Biochemist: The target is a DNA-binding protein from Bacteroidales, and the binder is an antibody Fv.

Target sequence: MSSLPSGVRLVALLNEHLGDIMSRERTNTASIHLYCTGPYWVAFEYSAYQLRRAFPDSEVTPMRLFGYPFPVVMVSVTDRSLRSYARKHILRRDDKDYKQLAVPGLSLVDYRAWHAGEVKGLPLLNEKV

Starting design: VH: QLQLQESGPGLVKPSETLTLTCTVSGGSINDPFAAWVWIRQPPGKGLEWIGHILGKILLMYNPSLKSRVTVSVDTSKNQFSLKLNSVAATDTALYYCARQPLEEEDDGPLIWGQGTLVTVSS VL: QSALTQPASVSGSPGQSITISCTGTSSEVKEGAPFSWYQQHPGKAPELMIYKVSERPSGVSDRFSGSKSGNTASLTISGLQAEDEADYYCSSYINFMGLVFGGGTKLTVL

Backbone model:
């Protein structure tokens, strides 16, 4: 079985789980929720903020989603980097397609400032039915 | 049979907004297993991905164009459109729309539109 | 900056075989991301030559073949002919950038 590109896997993840993912982030105070997209693992919103701080070589991807009125920030790390981290730390959850890291809570003020900075200048998406 | 056709002005003045529309026939813009893509090629230069709509769920874009891009979808006309603000001579290019399959069994080749030349000049 | 790197030019003589490389830096290249190759003659739209690393569309000569080893995809043209002189682009979905193209390689047939 050939591996699908990370972007295709991301679409599948969001088509099936966007509501659950965003609901987890609305109540998130001390976790990084990570979702597998093959060679990369992704986190959103508050989890993305925490992941970016824990993994300096992570990538930040601000985006707009159809049917979701707010811009979203995603952060990604390689599977290799995450495996290296897991050798030195105990994960709260360690499933095939989902992992959960425990982290100290971070400032919501700093998170909101970071998020606003990342989504500034983001392309607009207009839809007419 | 799926076909894509670009339309828009051939000439745009510097600092103005370029608007291009891609009309899709033989398929639906709402296909959750398609990416709808904008690509350009400046004269004598390589192909440059501008952005796309993946599975009608997310907009991805070339970071170098970030703040200048607006993407629109008109479902009733089965069209998607690109606006590029504040154009300069470096935006002169042949512009293509395209479709990329996203299905697990078939991540096959792009299906390209005809291409439309846009010149940015006074 | 492109995540796919190609040489700016390659050359060969009629009848020879040549190889054009496409090297990526992402984990997806190493993990089996699909690759396509496009041929573009001056003044014409790109034309698909190879997809899914090694598949040829109907109508494309079997002189064109694709392969991948580690982080490098390769297009090989055997029995080089004058009409093969063109620009060649690799492409893939890599990471979350969506579609990515290499910078292109100009093939000269001497």
């Amino acid at each position: 079985m050939s591996s699908l590109p990370s972007g295709v896997r991301l679409v599948a993840l969001l088509n099936e789980h966007l509501g659950d993912i965003m609901s987890r982030e609305r109540t998130n105070t001390a976790s990084i929720h990570l979702y597998c997209t093959g060679p990369y693992w992704v986190a959103f919103e508050y989890s993305a903020y925490q992941l970016r701080r824990a993994f300096p070589d992570s990538e930040v991807t601000p985006m707009r989603l159809f049917g979701y009125p707010f811009p979203v920030v995603m952060v990604s790390v390689t599977d290799r980097s995450l495996r290296s981290y897991a050798r030195k730390h105990i994960l709260r959850r360690d499933d095939k397609d989902y992992k959960q890291l425990a982290v100290p809570g971070l400032s919501l003020v700093d998170y909101r400032a970071w998020h606003a900075g990342e989504v500034k200048g983001l392309p607009l998406l207009n839809e007419k039915v | 049979q799926l076909q894509l056709q670009e339309s828009g002005p051939g000439l745009v003045k510097p600092s103005e907004t370029l608007t291009l529309t891609c009309t899709v026939s033989g398929g639906s813009i709402n296909d959750p297993f398609a990416a709808w893509v904008w690509i350009r090629q400046p004269p004598g230069k390589g192909l440059e991905w501008i952005g796309h709509i993946l599975g009608k769920i997310l907009l991805m874009y070339n970071p170098s164009l970030k703040s200048r891009v607006t993407v629109s979808v008109d479902t009733s006309k089965n069209q998607f459109s690109l606006k590029l603000n504040s154009v300069a001579a470096t935006d002169t290019a042949l512009y293509y729309c395209a479709r990329q399959p996203l299905e697990e069994e078939d991540d096959g080749p792009l299906i390209w539109g005809q291409g439309t030349l846009v010149t940015v000049s006074s | 900056q492109s995540a796919l790197t190609q040489p700016a030019s390659v050359s060969g003589s009629p009848g020879q075989s040549i190889t054009i490389s496409c090297t990526g830096t992402s984990s997806e290249v190493k993990e089996g991301a699909p690759f396509s190759w496009y041929q573009q003659h001056p003044g014409k739209a790109p034309e698909l030559m190879i997809y899914k690393v090694s598949e040829r569309p109907s109508g494309v000569s079997d002189r064109f073949s694709g392969s991948k080893s580690g982080n490098t995809a390769s297009l090989t043209i055997s029995g080089l002919q004058a009409e093969d002189e063109a620009d060649y682009y690799c492409s893939s979905y890599i990471n979350f950038m969506g579609l990515v193209f290499g910078g292109g390689t100009k093939l000269t047939v001497l």

How does the antibody sit?

Structural biologist: All structures and outcomes here are computed, not measured. Antibody residues are marked HC or LC, for heavy or light chain, and numbered sequentially along each.

In CDR-H2, HC Leu54, Ile57 and Leu58 cover a largely hydrophobic patch that includes target Leu10, Val11, Leu14 and Leu65. HC Ile57 and Leu59 form backbone hydrogen bonds with target Phe66 and Arg64, while the neighboring framework follows the target's C-terminal tail. The light chain meets the target around Pro5, Ser6 and Tyr40.

Biochemist: What does HC Ile57Phe do?

Structural biologist: The isoleucine rests against target Val11, Leu14 and Asn15. The variant is predicted to bind worse. Phenylalanine reaches target Asn15 and Phe66 but leaves Val11 and Leu14, suggesting that the ring fits this helix less well than an aliphatic side chain.

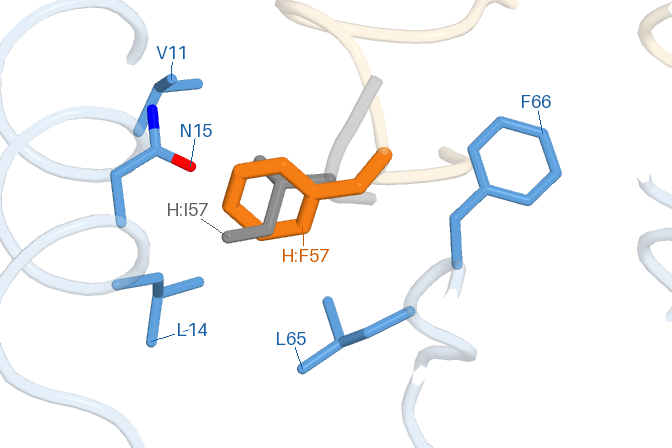
HC Ile57Phe near target Val11, Leu14, Asn15 and Phe66, with the old side chain gray, the new one orange and target residues blue. Throughout, dashed lines are the polar contacts of just the one model drawn; a bond that most other predictions lack is treated as absent in the text.

Biochemist: And LC Met97Arg?

Structural biologist: This CDR-L3 methionine has no consistent partner on the target. Predicted affinity rises, making this the current lead. Arginine forms a salt bridge with target Glu59, and that charge pairing probably helps, although the antibody also repositions, bringing HC Phe33 against target Leu4 and Val8.

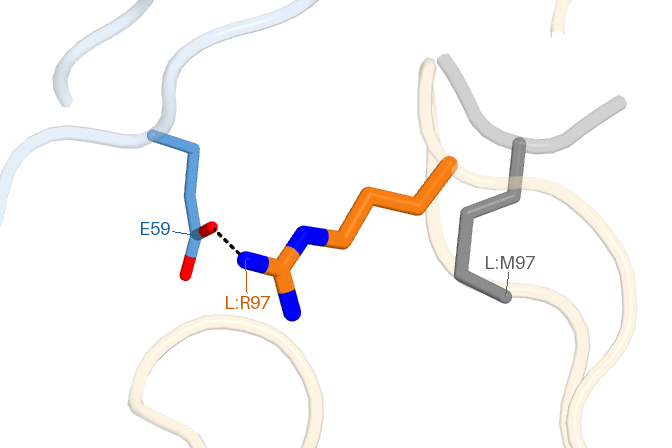
LC Met97Arg beside target Glu59.

Biochemist: What about HC Lys56Gly + HC Glu103Gly + LC Leu99Ile?

Structural biologist: HC Lys56 lies against target Phe66 and bonds to its backbone, HC Glu103 grazes target Pro5, and LC Leu99 makes no lasting contact. The combination is expected to hurt. Both glycines make only faint contact, the isoleucine stays unengaged, and the antibody moves, taking HC Ile57 off target Leu10, Leu14 and Met63. Glycine may loosen the loops, but no substitution can be blamed alone.

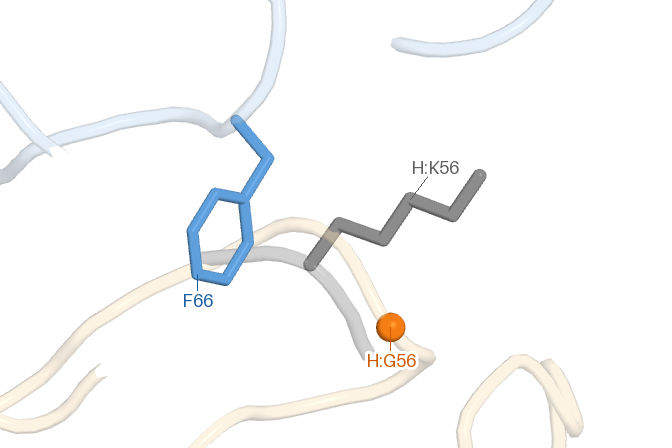
HC Lys56Gly beside target Phe66.

Biochemist: How does HC Phe33Tyr + HC Ile57Leu + LC Asn95Val fare?

Structural biologist: HC Phe33, in CDR-H1, touches target Leu4, Pro5 and Val8. HC Ile57 covers the hydrophobic patch, and LC Asn95 meets target Tyr40. This variant is predicted to bind better and becomes the current lead. On the target, the tyrosine retains Pro5 and Val8, the leucine retains Val11, Leu14 and Leu65, and the valine only brushes the surface. LC Phe96 gains a backbone hydrogen bond to target Thr61, which may contribute, though the substitutions' effects cannot be separated.

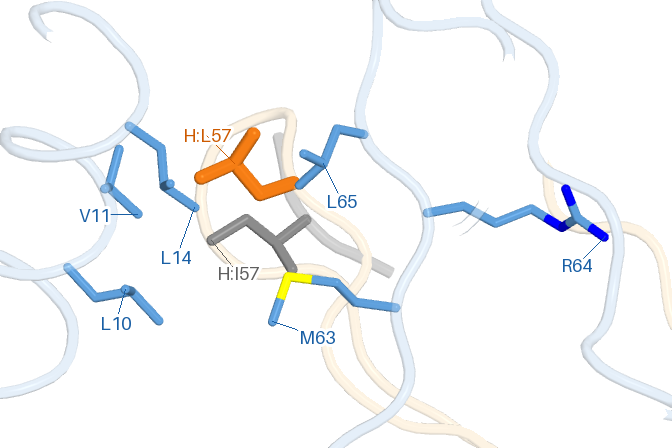
HC Ile57Leu among target Leu10, Val11, Leu14, Met63 and Leu65.

Biochemist: What happens with HC Met60Asn + HC Asp106Ile + LC Arg97Gly?

Structural biologist: HC Met60 rests on target Thr61, HC Asp106 has no regular partner, and LC Arg97 pairs with target Glu59. Predicted affinity falls. The asparagine only skims Thr61, and neither the isoleucine nor the glycine engages the target. Lost packing and the missing arginine are plausible causes, even though LC Lys30 takes up a salt bridge with Glu59.

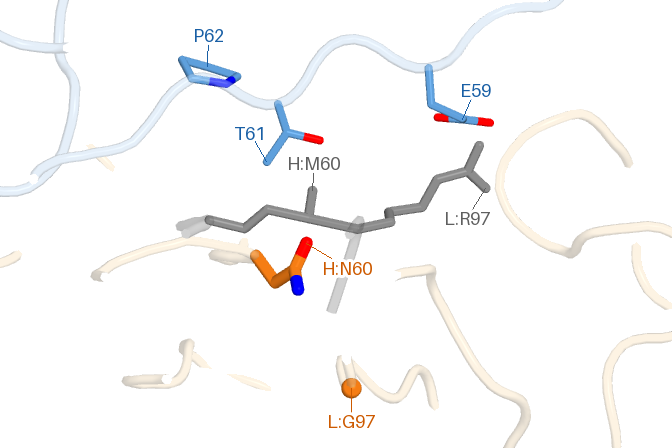
HC Met60Asn + LC Arg97Gly near target Glu59, Thr61 and Pro62.

Biochemist: And HC Asp106Thr alone?

Structural biologist: In the current lead, this CDR-H3 aspartate has no stable hold on the target. The substitution is predicted to be deleterious. Threonine finds no partner either. Elsewhere, LC Glu31 leaves target Thr78 while HC Lys66 gains contacts on the tail, so the contacts offer no clear explanation.

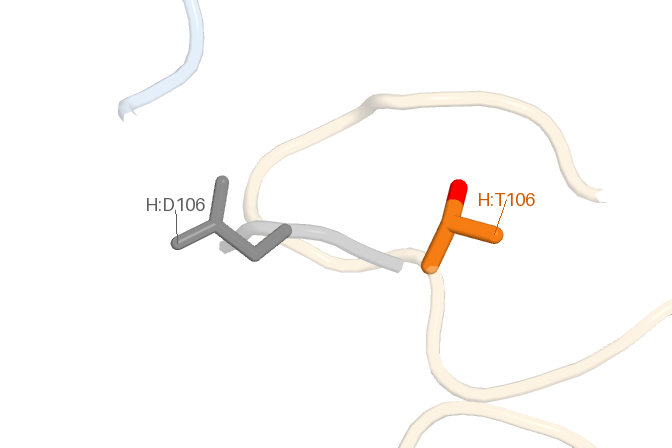
HC Asp106Thr, with the old binder laid onto the new pose and no target residue close enough to draw.

Biochemist: What about HC Leu58Ile?

Structural biologist: The leucine now touches target Leu125 and shares a backbone hydrogen bond with target Arg64. The substitution is expected to help and joins the current lead. Isoleucine nestles among target Leu10, Val11, Leu14, Met63 and Leu65. As the two side chains are isomers, shape is the likely reason: branching nearer the backbone seems to suit this hydrophobic groove between helix and strand.

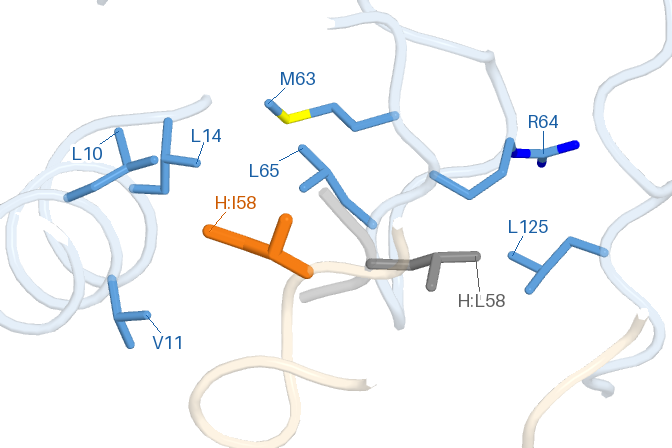
HC Leu58Ile with target Leu10, Val11, Leu14, Met63, Leu65 and Leu125.

Biochemist: What does HC Leu54Tyr do?

Structural biologist: The leucine lies against Gly7 and Val11 on the target's helix. Predicted affinity falls sharply. Tyrosine keeps Gly7 but loses Val11, and CDR-L1 loses contacts with target Tyr40 and Thr78. The rigid, polar-tipped ring probably cannot settle where leucine does.

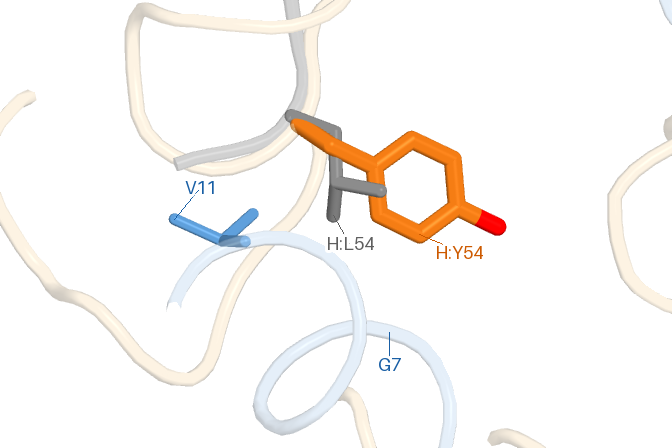
HC Leu54Tyr beside target Gly7 and Val11.

Biochemist: And HC Leu59Ile + LC Ser26Ile + LC Arg97Pro?

Structural biologist: HC Leu59 leans on target Arg64 and Phe66. LC Ser26 grazes target Glu59, the salt-bridge partner of LC Arg97. The variant is predicted to bind much worse. HC Ile59 keeps the backbone bond to Arg64 but packs against target Leu125 instead. Both new LC residues touch Glu59 without balancing its charge, and LC Phe96 loses its bond to target Thr61. Proline may distort CDR-L3, though all three substitutions could contribute.

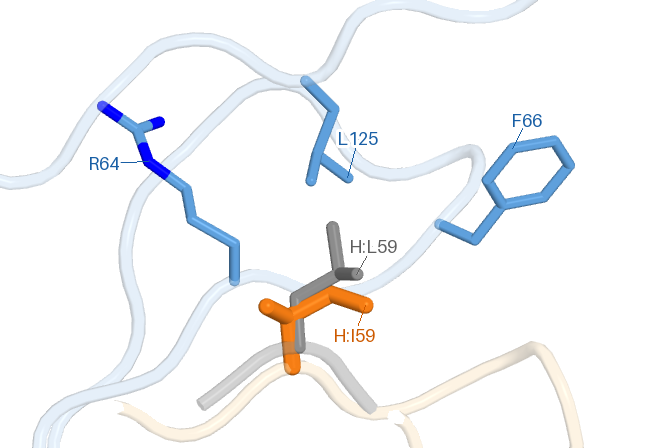
HC Leu59Ile near target Arg64, Phe66 and Leu125.

Biochemist: How does HC Leu102Trp fare?

Structural biologist: This CDR-H3 leucine sits against target Pro5 and Val8. The substitution is predicted to be strongly deleterious. Tryptophan keeps both and adds target Gly7, so local contacts do not explain the result. CDR-L1 again loses contacts with target Tyr40 and Thr78, perhaps because the extra bulk disturbs the fit farther away.

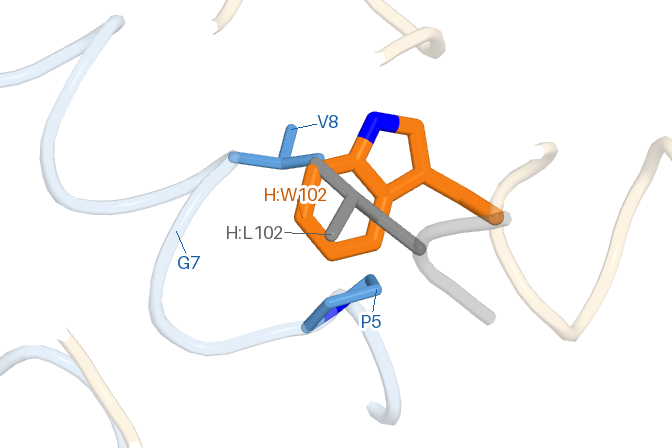
HC Leu102Trp beside target Pro5, Gly7 and Val8.

Biochemist: What about HC Ile58Gly?

Structural biologist: The isoleucine occupies the groove between the target's helix and strand. Replacing it is expected to hurt considerably. Glycine makes only glancing contacts, the antibody resettles, and HC Leu54 comes off target Gly7 and Val11. That suggests the isoleucine anchors the surrounding loop.

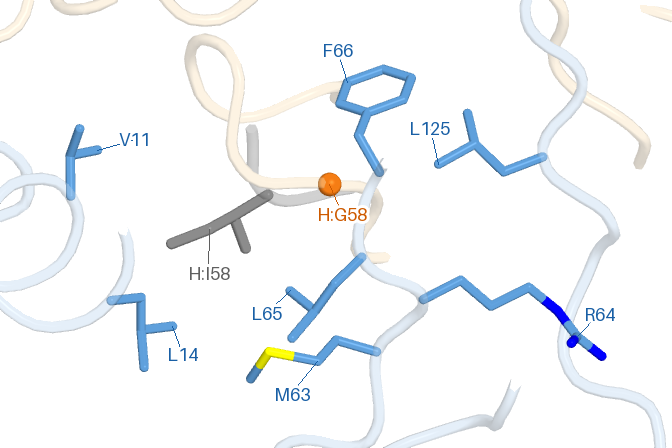
HC Ile58Gly with target Val11, Leu14, Met63, Arg64, Leu65 and Phe66.

Biochemist: And HC Leu54Val + HC Leu102Val + HC Glu103Ser?

Structural biologist: Together the leucines cover target Pro5, Gly7, Val8 and Val11, while the glutamate brushes Pro5. Predicted affinity falls steeply. HC Val54 scarcely reaches Val11, HC Val102 trades Pro5 and Val8 for Gly7, and HC Ser103 meets target Pro5 and Ser6. Valine may be too short at one or both sites, but the serine's effect is not isolated.

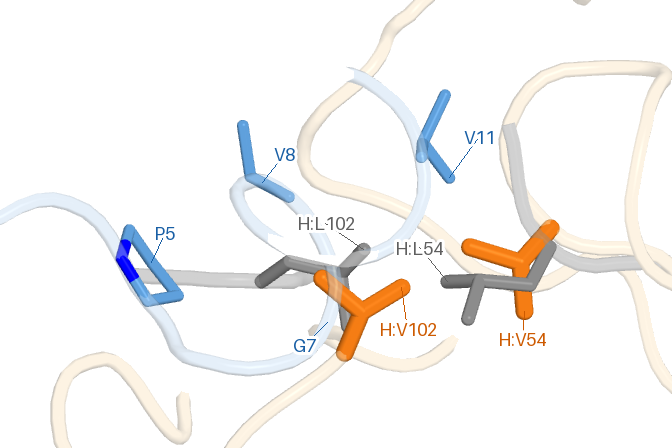
HC Leu54Val + HC Leu102Val near target Pro5, Gly7, Val8 and Val11.

Biochemist: What happens with LC Glu31His?

Structural biologist: This CDR-L1 glutamate touches target Thr78 and forms a salt bridge with target Arg80. The substitution is predicted to be neutral and is not kept. Histidine contacts and hydrogen-bonds to target Tyr40, while the salt bridges to Arg80 and from LC Arg97 to target Glu59 disappear. Gains and losses may roughly cancel.

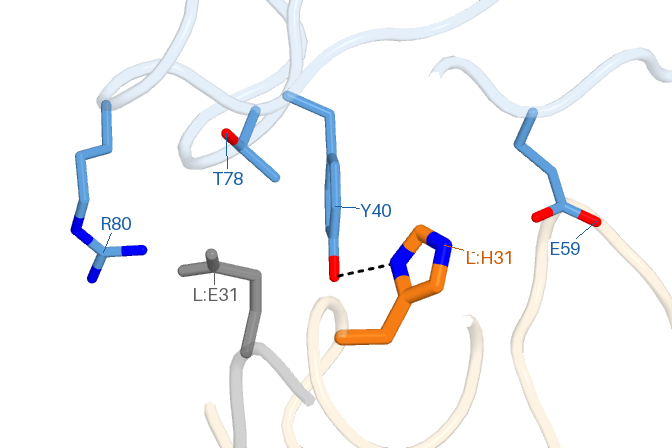
LC Glu31His with target Tyr40, Glu59, Thr78 and Arg80.

Biochemist: What about HC Lys56Met + LC Ile94Thr + LC Phe96Ala?

Structural biologist: HC Lys56 now only grazes target Phe66, and LC Ile94 has no persistent contact. LC Phe96 lies against target Ser6, Leu10, Thr37, Tyr40, Val42, Met74 and Ser76. The combination is predicted to be beneficial and becomes the current lead. The methionine and threonine engage no more than their predecessors. Alanine gives up the ring's contacts but keeps the backbone bond to target Thr61 and touches target Glu59, while HC Asp106 gains hydrogen bonds to target Ser6 and Gly7. Removing the ring may let CDR-H3 reach the start of the helix, where exposed backbone amides suit an aspartate, but no single substitution can take the credit.

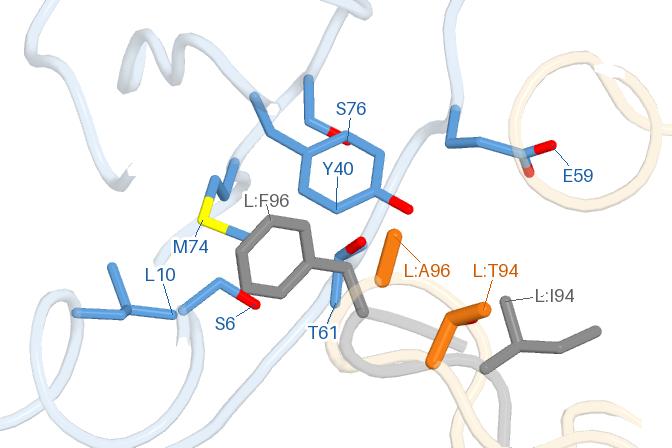
LC Ile94Thr + LC Phe96Ala near target Ser6, Leu10, Tyr40, Glu59 and Thr61.

Biochemist: Which design comes out best overall?

Structural biologist: That one, which is predicted to bind far better than the start. It carries HC Phe33Tyr + Lys56Met + Ile57Leu + Leu58Ile and LC Ile94Thr + Asn95Val + Phe96Ala + Met97Arg.

Final design: VH: QLQLQESGPGLVKPSETLTLTCTVSGGSINDPYAAWVWIRQPPGKGLEWIGHILGMLILMYNPSLKSRVTVSVDTSKNQFSLKLNSVAATDTALYYCARQPLEEEDDGPLIWGQGTLVTVSS VL: QSALTQPASVSGSPGQSITISCTGTSSEVKEGAPFSWYQQHPGKAPELMIYKVSERPSGVSDRFSGSKSGNTASLTISGLQAEDEADYYCSSYTVARGLVFGGGTKLTVL

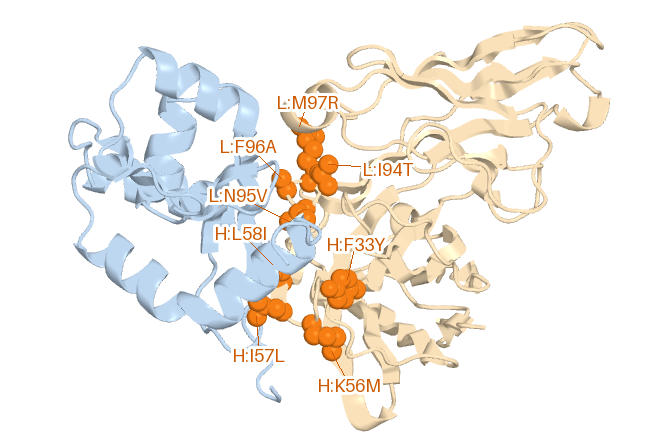
The final complex, with the target pale blue, the binder pale orange and side chains that differ from the start as orange spheres.

Biochemist: So what does this target want from a binder?

Structural biologist: The predictions favor medium-sized aliphatic side chains on its hydrophobic face: HC Ile58 in the groove, HC Leu57 and Leu54 along the helix, and HC Leu102 joining HC Tyr33 over target Pro5 and Val8. Backbone bonds from HC Leu57 and Leu59 align CDR-H2 with target Phe66 and Arg64.

Around that core, they favor a positive LC Arg97 opposite target Glu59 and an aspartate at HC 106. LC 31 accepts glutamate or histidine, and LC 96 can be small, at least with its accompanying substitutions.

They argue against the aromatic rings tried at HC 54, 57 and 102, and against glycine at HC 58. Less certainly, because the evidence comes from combined substitutions, they also disfavor valine at HC 54 and 102, and glycine or proline at LC 97.